Our starting design is a helical minibinder of 88 residues, and its target is a Mut7-C RNase domain-containing protein from the TACK group.

Target sequence: MAKLLLDSMCGRIARWLRFLGFDVVYAQDMEDDDIIKVARSTARVIVTRDRGLHLKALKLGLPSILLTSTNHVKNMAVILRSLDVLPSLPPVKTRCPLCNSPLIEVKAEDVKELLPSSNIATRYDKFWICPSCDKVYWIGSHWKNIKKVLDEILKEMREECDENCSR

Starting binder: QLEYRVDENGVIHLVSEDEEEARAWQKALDEVLELFTEEQRKELARIAREKAGEKGIRKAGNLIIQLYRVARKHGVNLEEIRRIYRRV

The predicted pose of the binder on its target:
């Protein structure tokens, strides 16, 4: 699985990629030369809206994905197609959207006292903890929004394939 | 699926189908446990063994919860624990 480096203009996309299980470094307040150094030393694919950075990376032989749309779903589809990845729904492995640490599974009974209300532990059965953030995550009412976005991303990927593959 | 078990000597072992993952998390756990006193490590191991129950194995998320509880109880440096786990 490719590791990614996203520049400062890609924060929401970084969170979605982490949810899908990608190792994503989010490069806030970094100069182009520093981004390139980090990408090379960590073997990460650059993802950027900055055409100048993109072209510079390609000239230096580094993999780079240029995002050109204001549509989050289209940009996610471009990334996933470029990486040749079809994400699982729901993801088998996931990462903390805030800090990128892999999330660790935990039983509902074990997080009951950490939840905002006790009925969450009885209503949902899949929970994770981030060992770095000390935060509990679960798939609840937020899941409907996540699933809708993921379904749209997958649909966009299939439509692009149909246009390019059906000749 | 990261899990843990506690051996007869009170040593906590992390296990996974992905052995490289288990080794990385084990290294982090060992480093975190250096922040604890011997008494505190024994307390954690006793709690972890109890939580593992008759099966002797449990999802590692429970260990993370208990580790932070013991750390909070005894004033162990929580930010250092978080920093160590960030590097995994």
């Amino acid at each position: 699985m490719a590791k990614l480096l996203l520049d400062s203009m890609c924060g929401r996309i970084a969170r979605w990629l982490r949810f899908l299980g990608f190792d994503v470094v989010y490069a806030q307040d970094m100069e182009d030369d520093d981004i390139i150094k980090v990408a090379r030393s960590t073997a990460r694919v650059i993802v950027t809206r900055d055409r100048g950075l993109h072209l510079k990376a390609l000239k230096l032989g580094l993999p780079s994905i240029l995002l050109t749309s204001t549509n989050h779903v289209k940009n996610m589809a471009v990334i996933l197609r470029s990486l040749d990845v079809l994400p699982s729904l729901p993801p088998v492995k996931t990462r903390c959207p805030l800090c990128n640490s892999p999330l660790i599974e935990v039983k509902a009974e074990d997080v009951k006292e950490l939840l905002p209300s006790s009925n969450i532990a009885t209503r949902y059965d899949k929970f994770w903890i981030c060992p770095s953030c000390d935060k509990v995550y679960w798939i609840g009412s937020h899941w409907k929004n996540i699933k809708k976005v993921l379904d749209e991303i997958l649909k966009e990927m299939r439509e692009e394939c149909d246009e390019n593959c059906s000749r | 699926q990261l899990e843990y078990r506690v051996d007869e000597n009170g040593v906590i072992h992390l296990v996974s189908e992905d052995e490289e993952e288990a080794r990385a998390w084990q290294k982090a756990l060992d480093e975190v446990l250096e922040l604890f006193t011997e008494e505190q490590r024994k307390e954690l191991a006793r709690i972890a063994r109890e939580k593992a129950g008759e099966k002797g194995i449990r999802k590692a998320g429970n260990l993370i919860i208990q580790l932070y509880r013991v750390a909070r109880k005894h004033g162990v440096n929580l930010e250092e624990i978080r920093r160590i786990y960030r590097r995994v």

Every structure and binding outcome here is a computational estimate, and none has been measured.

The binder's third helix lies across the target, with Ile64 against Ile104, Ile129 and Pro131, and Ile65 against Asp110 and Leu114. From the first helix, Trp25 covers target Pro102, Ile104 and Pro131. Charges flank this hydrophobic center: binder Arg58 and Lys59 pair with Glu109, Asp110 and Glu105 on one side, and Arg72 and Arg82 with Asp134 on the other. Every residue we meet numbered above 88 is the target's, and the rest are the binder's.

We compare each variant with the best design so far, the parent.

## Variant 1: N62R and I65R

If N62R and I65R are introduced, binding is predicted to weaken. In the parent, Asn62 hydrogen-bonds to target Asp110 and Ile65 rests against Leu114. Arginine might suit the aspartate, but probably not the leucine. The variant has no reliable pose, so we cannot separate the two.

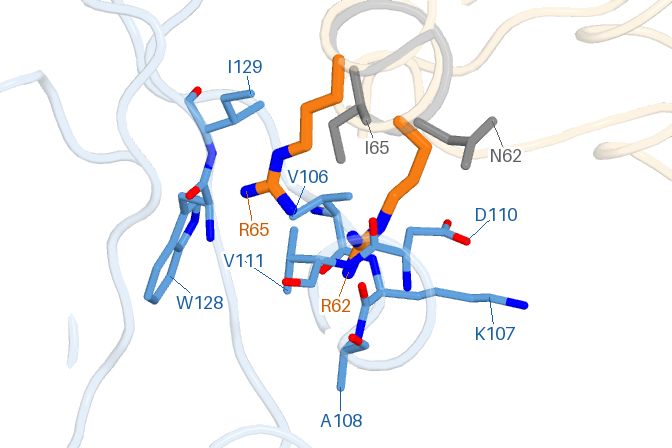
N62R and I65R laid onto the parent's pose near Asp110 and Val111, with old side chains gray, new ones orange and target residues blue. Each close-up shows one of several predicted models, with close polar atoms joined by dashes; the text counts only contacts that most of the models share.

## Variant 2: D18Q and E21D

Once D18Q and E21D are adopted, the binder is expected to bind as before. Both original side chains only graze target Lys93. Gln18 now hydrogen-bonds to it and Asp21 forms a salt bridge, but these bonds may merely replace ones to water.

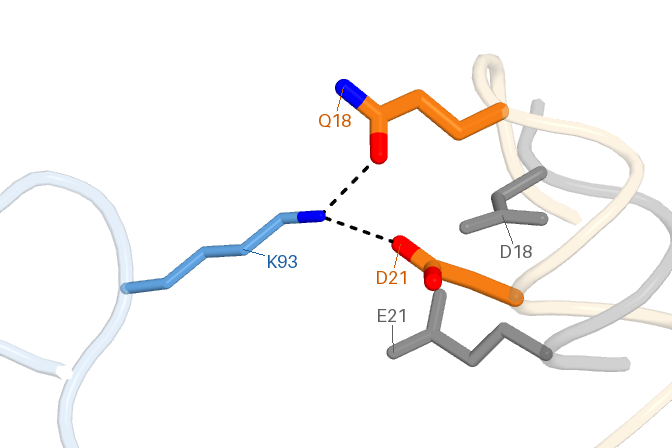
D18Q and E21D beside target Lys93.

## Variant 3: N62F

We make one change, N62F, and predicted binding holds about level. The ring lies against target Asp110 without asparagine's hydrogen bond, and Ile65 loses touch with that aspartate. The bond appears dispensable.

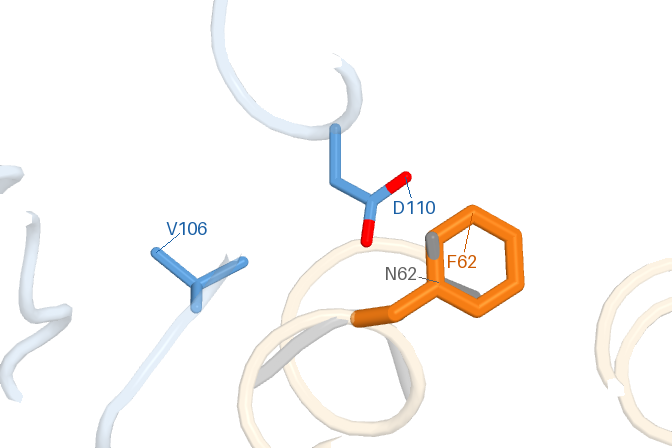
N62F with target Val106 and Asp110.

## Variant 4: K59Y and R82L

The K59Y and R82L substitutions sharply reduce predicted affinity, leaving no dependable pose. Lys59 pairs with target Glu105 and Arg82 with Asp134, and neither replacement carries a charge. Losing salt bridges on both flanks is a plausible cause.

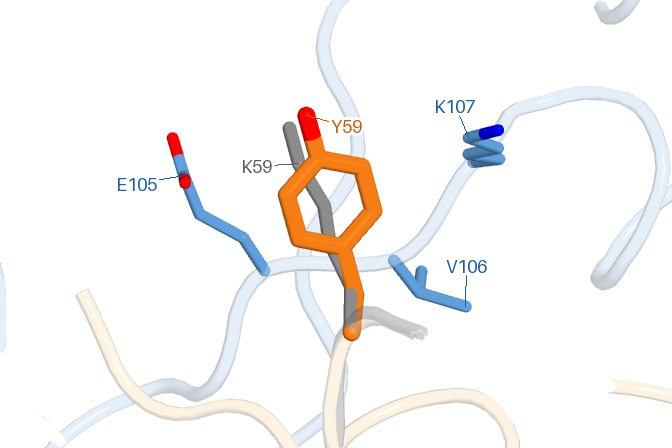
K59Y laid onto the parent's pose by target Glu105, Val106 and Lys107.

## Variant 5: Y68W

If Y68W is introduced, modelled binding stays about the same. Like tyrosine, tryptophan is an aromatic hydrogen-bond donor, and it keeps both the bond to target Pro131's backbone and the contact with Asp134.

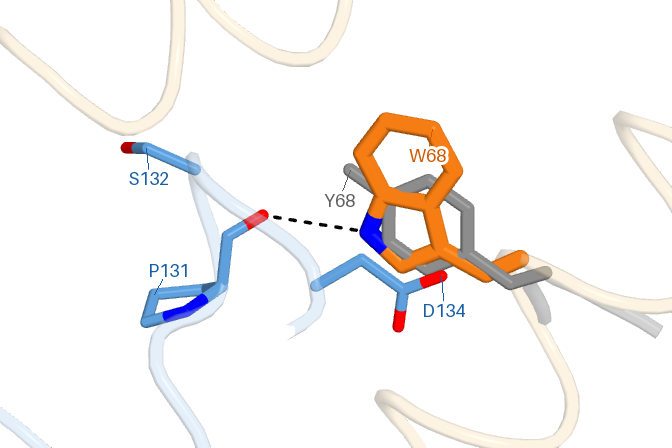
Y68W with target Pro131, Ser132 and Asp134.

## Variant 6: V88I

With V88I adopted, the binder is predicted to hold about as tightly. The longer terminal side chain settles against target Pro102, which valine only brushes, but this apparently adds little.

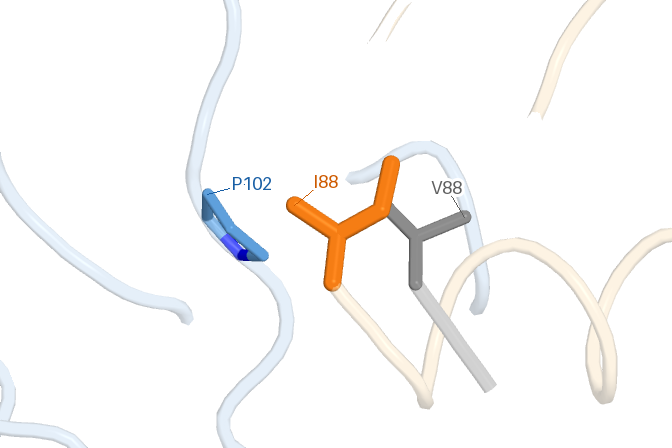
V88I beside target Pro102.

## Variant 7: W25M

The change here is W25M, and the computed outcome is a large improvement. Tryptophan spans target Pro102, Ile104 and Pro131, whereas methionine keeps only Ile104. Yet binder Leu2 now reaches Ile104 and Val88 meets Pro102, although Arg58 comes near the like-charged Lys107. Perhaps the slimmer, flexible side chain lets its neighbors settle closer. This becomes the parent.

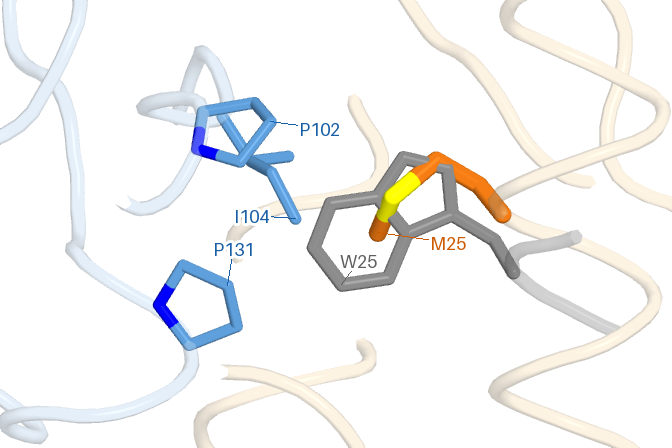
W25M with target Pro102, Ile104 and Pro131.

## Variant 8: R58Y and R82K

Together, R58Y and R82K reduce predicted affinity. Tyr58 lies against target Lys107 and hydrogen-bonds to Asp110, but arginine's salt bridges to Glu109 and Asp110 disappear, and Lys59 loses its packing against Glu105 and Val106. Lys82 preserves the Ser132 contacts, so suspicion falls on position 58, without proof.

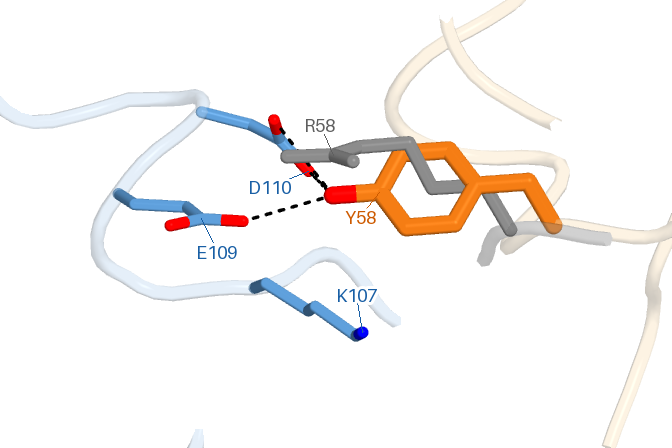
R58Y with target Lys107, Glu109 and Asp110.

## Variant 9: K59D and Y68F

If we introduce K59D and Y68F, binding is expected to weaken greatly. Asp59 gives up the salt bridge to target Glu105 and puts negative charge near Asp110. Phe68, lacking a hydroxyl, cannot hydrogen-bond to Pro131. Arg82 regains Asp134, but Leu2, Ile65 and Tyr85 lose packing. Either edit could be responsible.

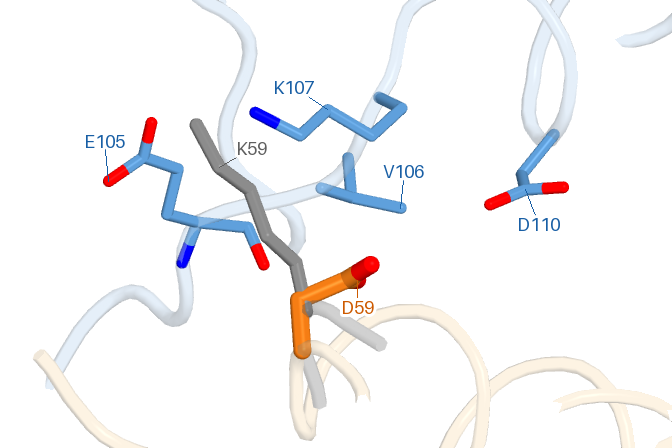
K59D with target Glu105, Val106, Lys107 and Asp110.

## Variant 10: Q1N and R82Y

Once Q1N and R82Y are in place, the binder is predicted to bind far more loosely, with no trustworthy pose. Gln1 hardly meets target Glu105, while Arg82 sits against Ser132. A rigid ring may fit poorly there, though the edits are not tested apart.

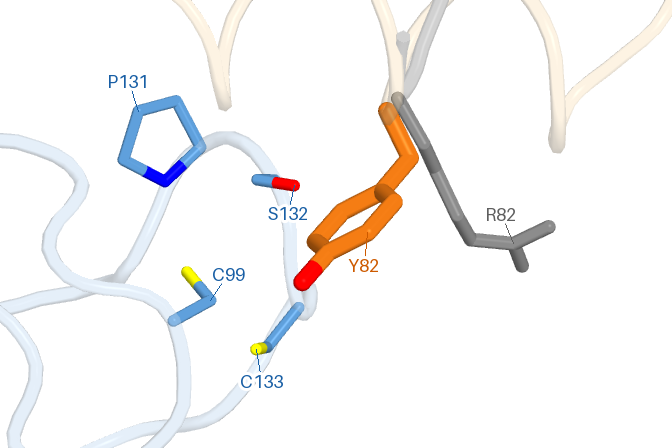
R82Y laid onto the parent's pose near target Cys99, Pro131 and Ser132.

## Variant 11: E21K and R86N

We change two residues, E21K and R86N, and the prediction is a steep decline, without a credible pose. Glu21 only skims target Lys93, and Arg86 skims Ser101 and Ser132. Lys21 might repel Lys93, but such faint contacts do not explain the loss.

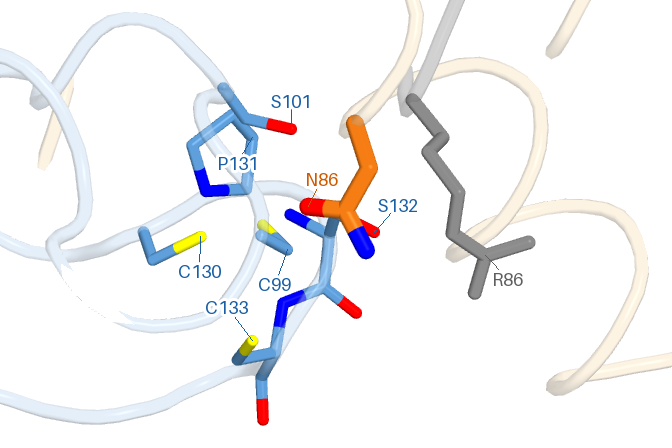
R86N laid onto the parent's pose near target Ser101 and Ser132.

## Variant 12: R72L and V88T

The R72L and V88T substitutions greatly lower computed affinity, and the pose becomes uncertain. Leucine cannot continue Arg72's salt bridge with target Asp134, and threonine makes the Pro102 contact more polar. Both could matter.

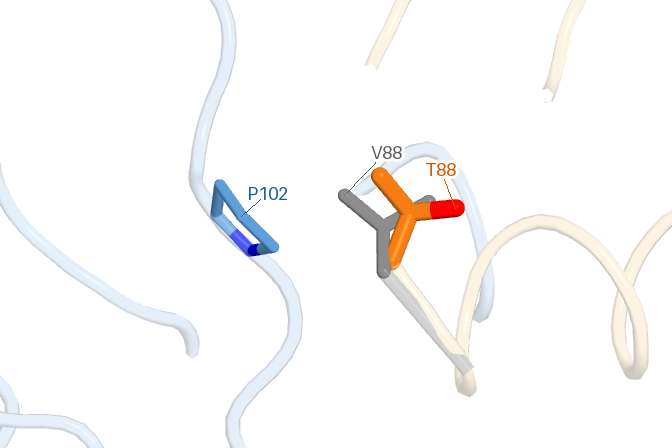
V88T laid onto the parent's pose beside target Pro102.

## Variant 13: Q1K and R86E

If Q1K and R86E go in, predicted binding weakens severely and no firm pose emerges. Gln1 and Arg86 are marginal to the parent's interface, so contacts offer little explanation. This variant and variant 11 both remove Arg86, whose charge may complement this acidic face from a distance.

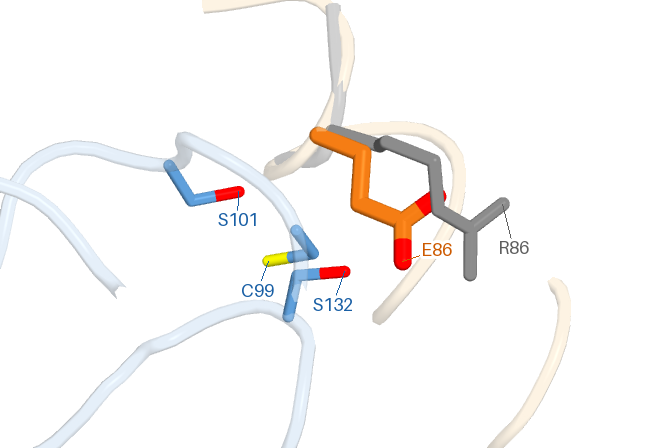
R86E laid onto the parent's pose near target Cys99, Ser101 and Ser132.

## Variant 14: K59E and A60V

With K59E and A60V adopted, the binder is expected to bind much more loosely, and its placement is unresolved. Glutamate would face target Glu105 where lysine makes a salt bridge, and valine may crowd Ile104 and Glu105, which Ala60 just grazes. Every replacement of Lys59 so far accompanies a large loss, though always with another edit.

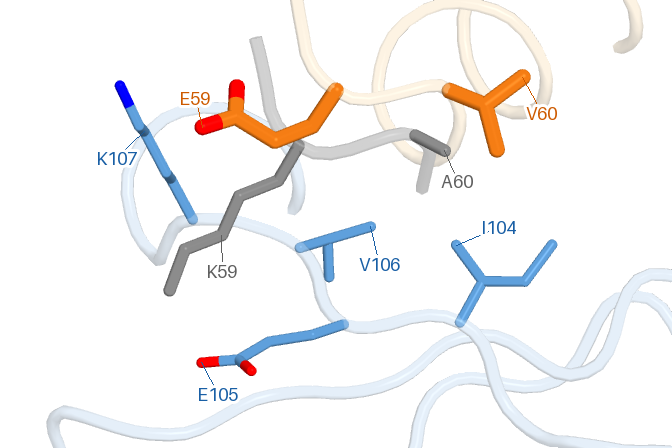
K59E and A60V laid onto the parent's pose along target Ile104 to Lys107.

## Variant 15: N62F and Y68W

Two earlier edits return together, N62F and Y68W, and the modelled outcome is an improvement. Phe62 rests on target Asp110, as Asn62 does in this parent. Trp68 keeps the Pro131 backbone bond and Asp134 contact, while packing against Pro131 is lost, as is Lys59's against Val106. These contacts do not explain the gain. Each edit alone is neutral in the starting design, so they may need each other, or Met25. We carry both forward.

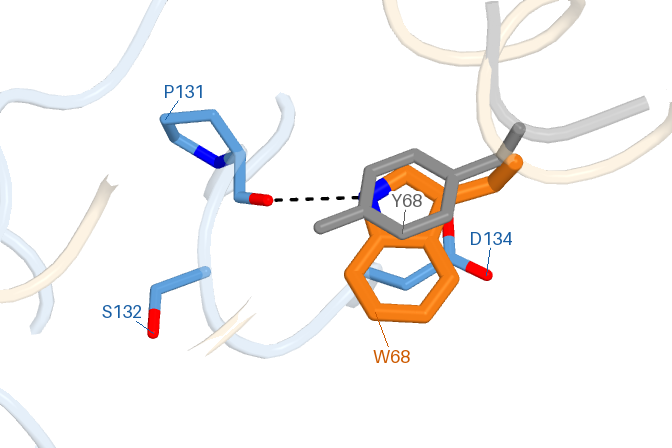
Y68W with target Pro131, Ser132 and Asp134.

## Variant 16: K55E and Y85W

The K55E and Y85W substitutions enhance predicted affinity. Trp85 lies on target Pro131 and Ser132 as tyrosine does, but drops a backbone hydrogen bond to Ser101. Position 55 makes no lasting target contact either way, yet binder Lys51 gains a salt bridge with Asp110 and Lys59 recovers Val106. The larger ring or an indirect effect of Glu55 could be helping. Both edits join the parent.

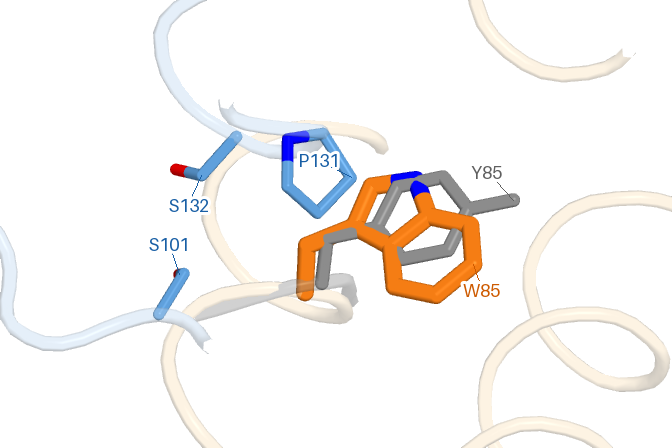
Y85W with target Ser101, Pro131 and Ser132.

## Variant 17: L2A and R72G

If L2A and R72G are introduced, binding is predicted to weaken drastically, with no convincing pose. Alanine probably cannot reach target Ile104 as Leu2 does. Glycine removes the Asp134 salt bridge and may also loosen the third helix.

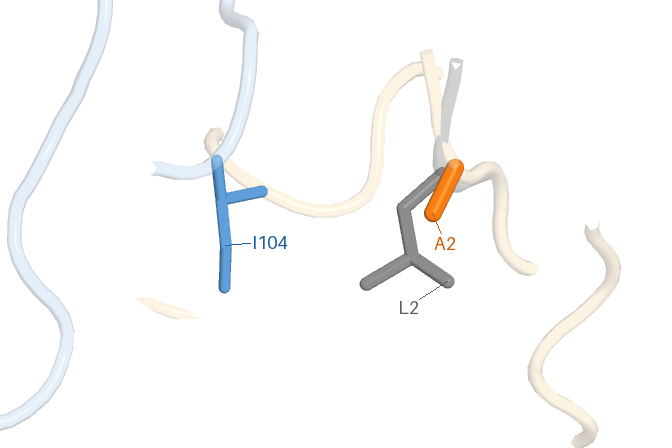
L2A laid onto the parent's pose beside target Ile104.

## What the target wants

The best design is variant 16, carrying W25M, K55E, N62F, Y68W and Y85W. It has a confidently modelled interface and is predicted to bind far better than the start.

Final binder: QLEYRVDENGVIHLVSEDEEEARAMQKALDEVLELFTEEQRKELARIAREKAGEEGIRKAGFLIIQLWRVARKHGVNLEEIRRIWRRV

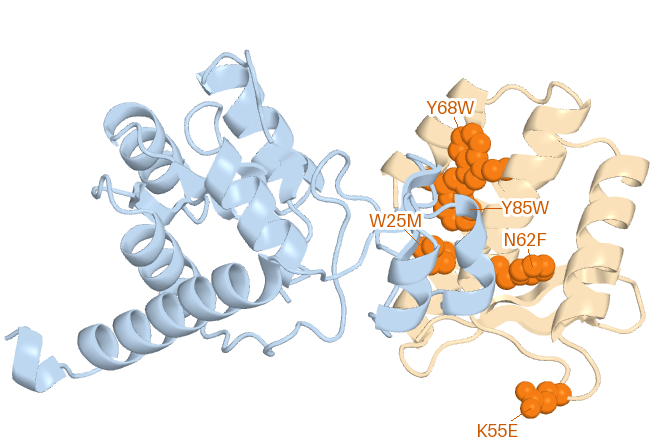
The final complex, with the target pale blue, the binder pale orange and side chains that differ from the start as orange spheres.

The predictions favor a hydrophobic center of moderately sized side chains. Binder Leu2, Met25 and Ile64 gather on target Ile104, while Ile65 covers Val111, Leu114 and Ile129. Methionine over tryptophan at 25 is the only gain traced to a single edit.

Around that center, they favor aromatics: Phe62 against Asp110, Trp85 on Pro131 and Ser132, and a ring at 68 that can donate a hydrogen bond to Pro131's backbone. Binder Gly61 keeps a backbone-to-backbone bond with Glu105 in both the starting and final designs.

The acidic flanks appear to want positive partners: Lys59 for Glu105, Arg58 for Glu109 and Asp110, Lys51 for Asp110, and Arg72 for Asp134. Although the evidence comes from paired edits, the predictions argue against acids at 59, a charge at 65, trimming Leu2, or removing the positive charge at 58, 59, 72, 82 or 86.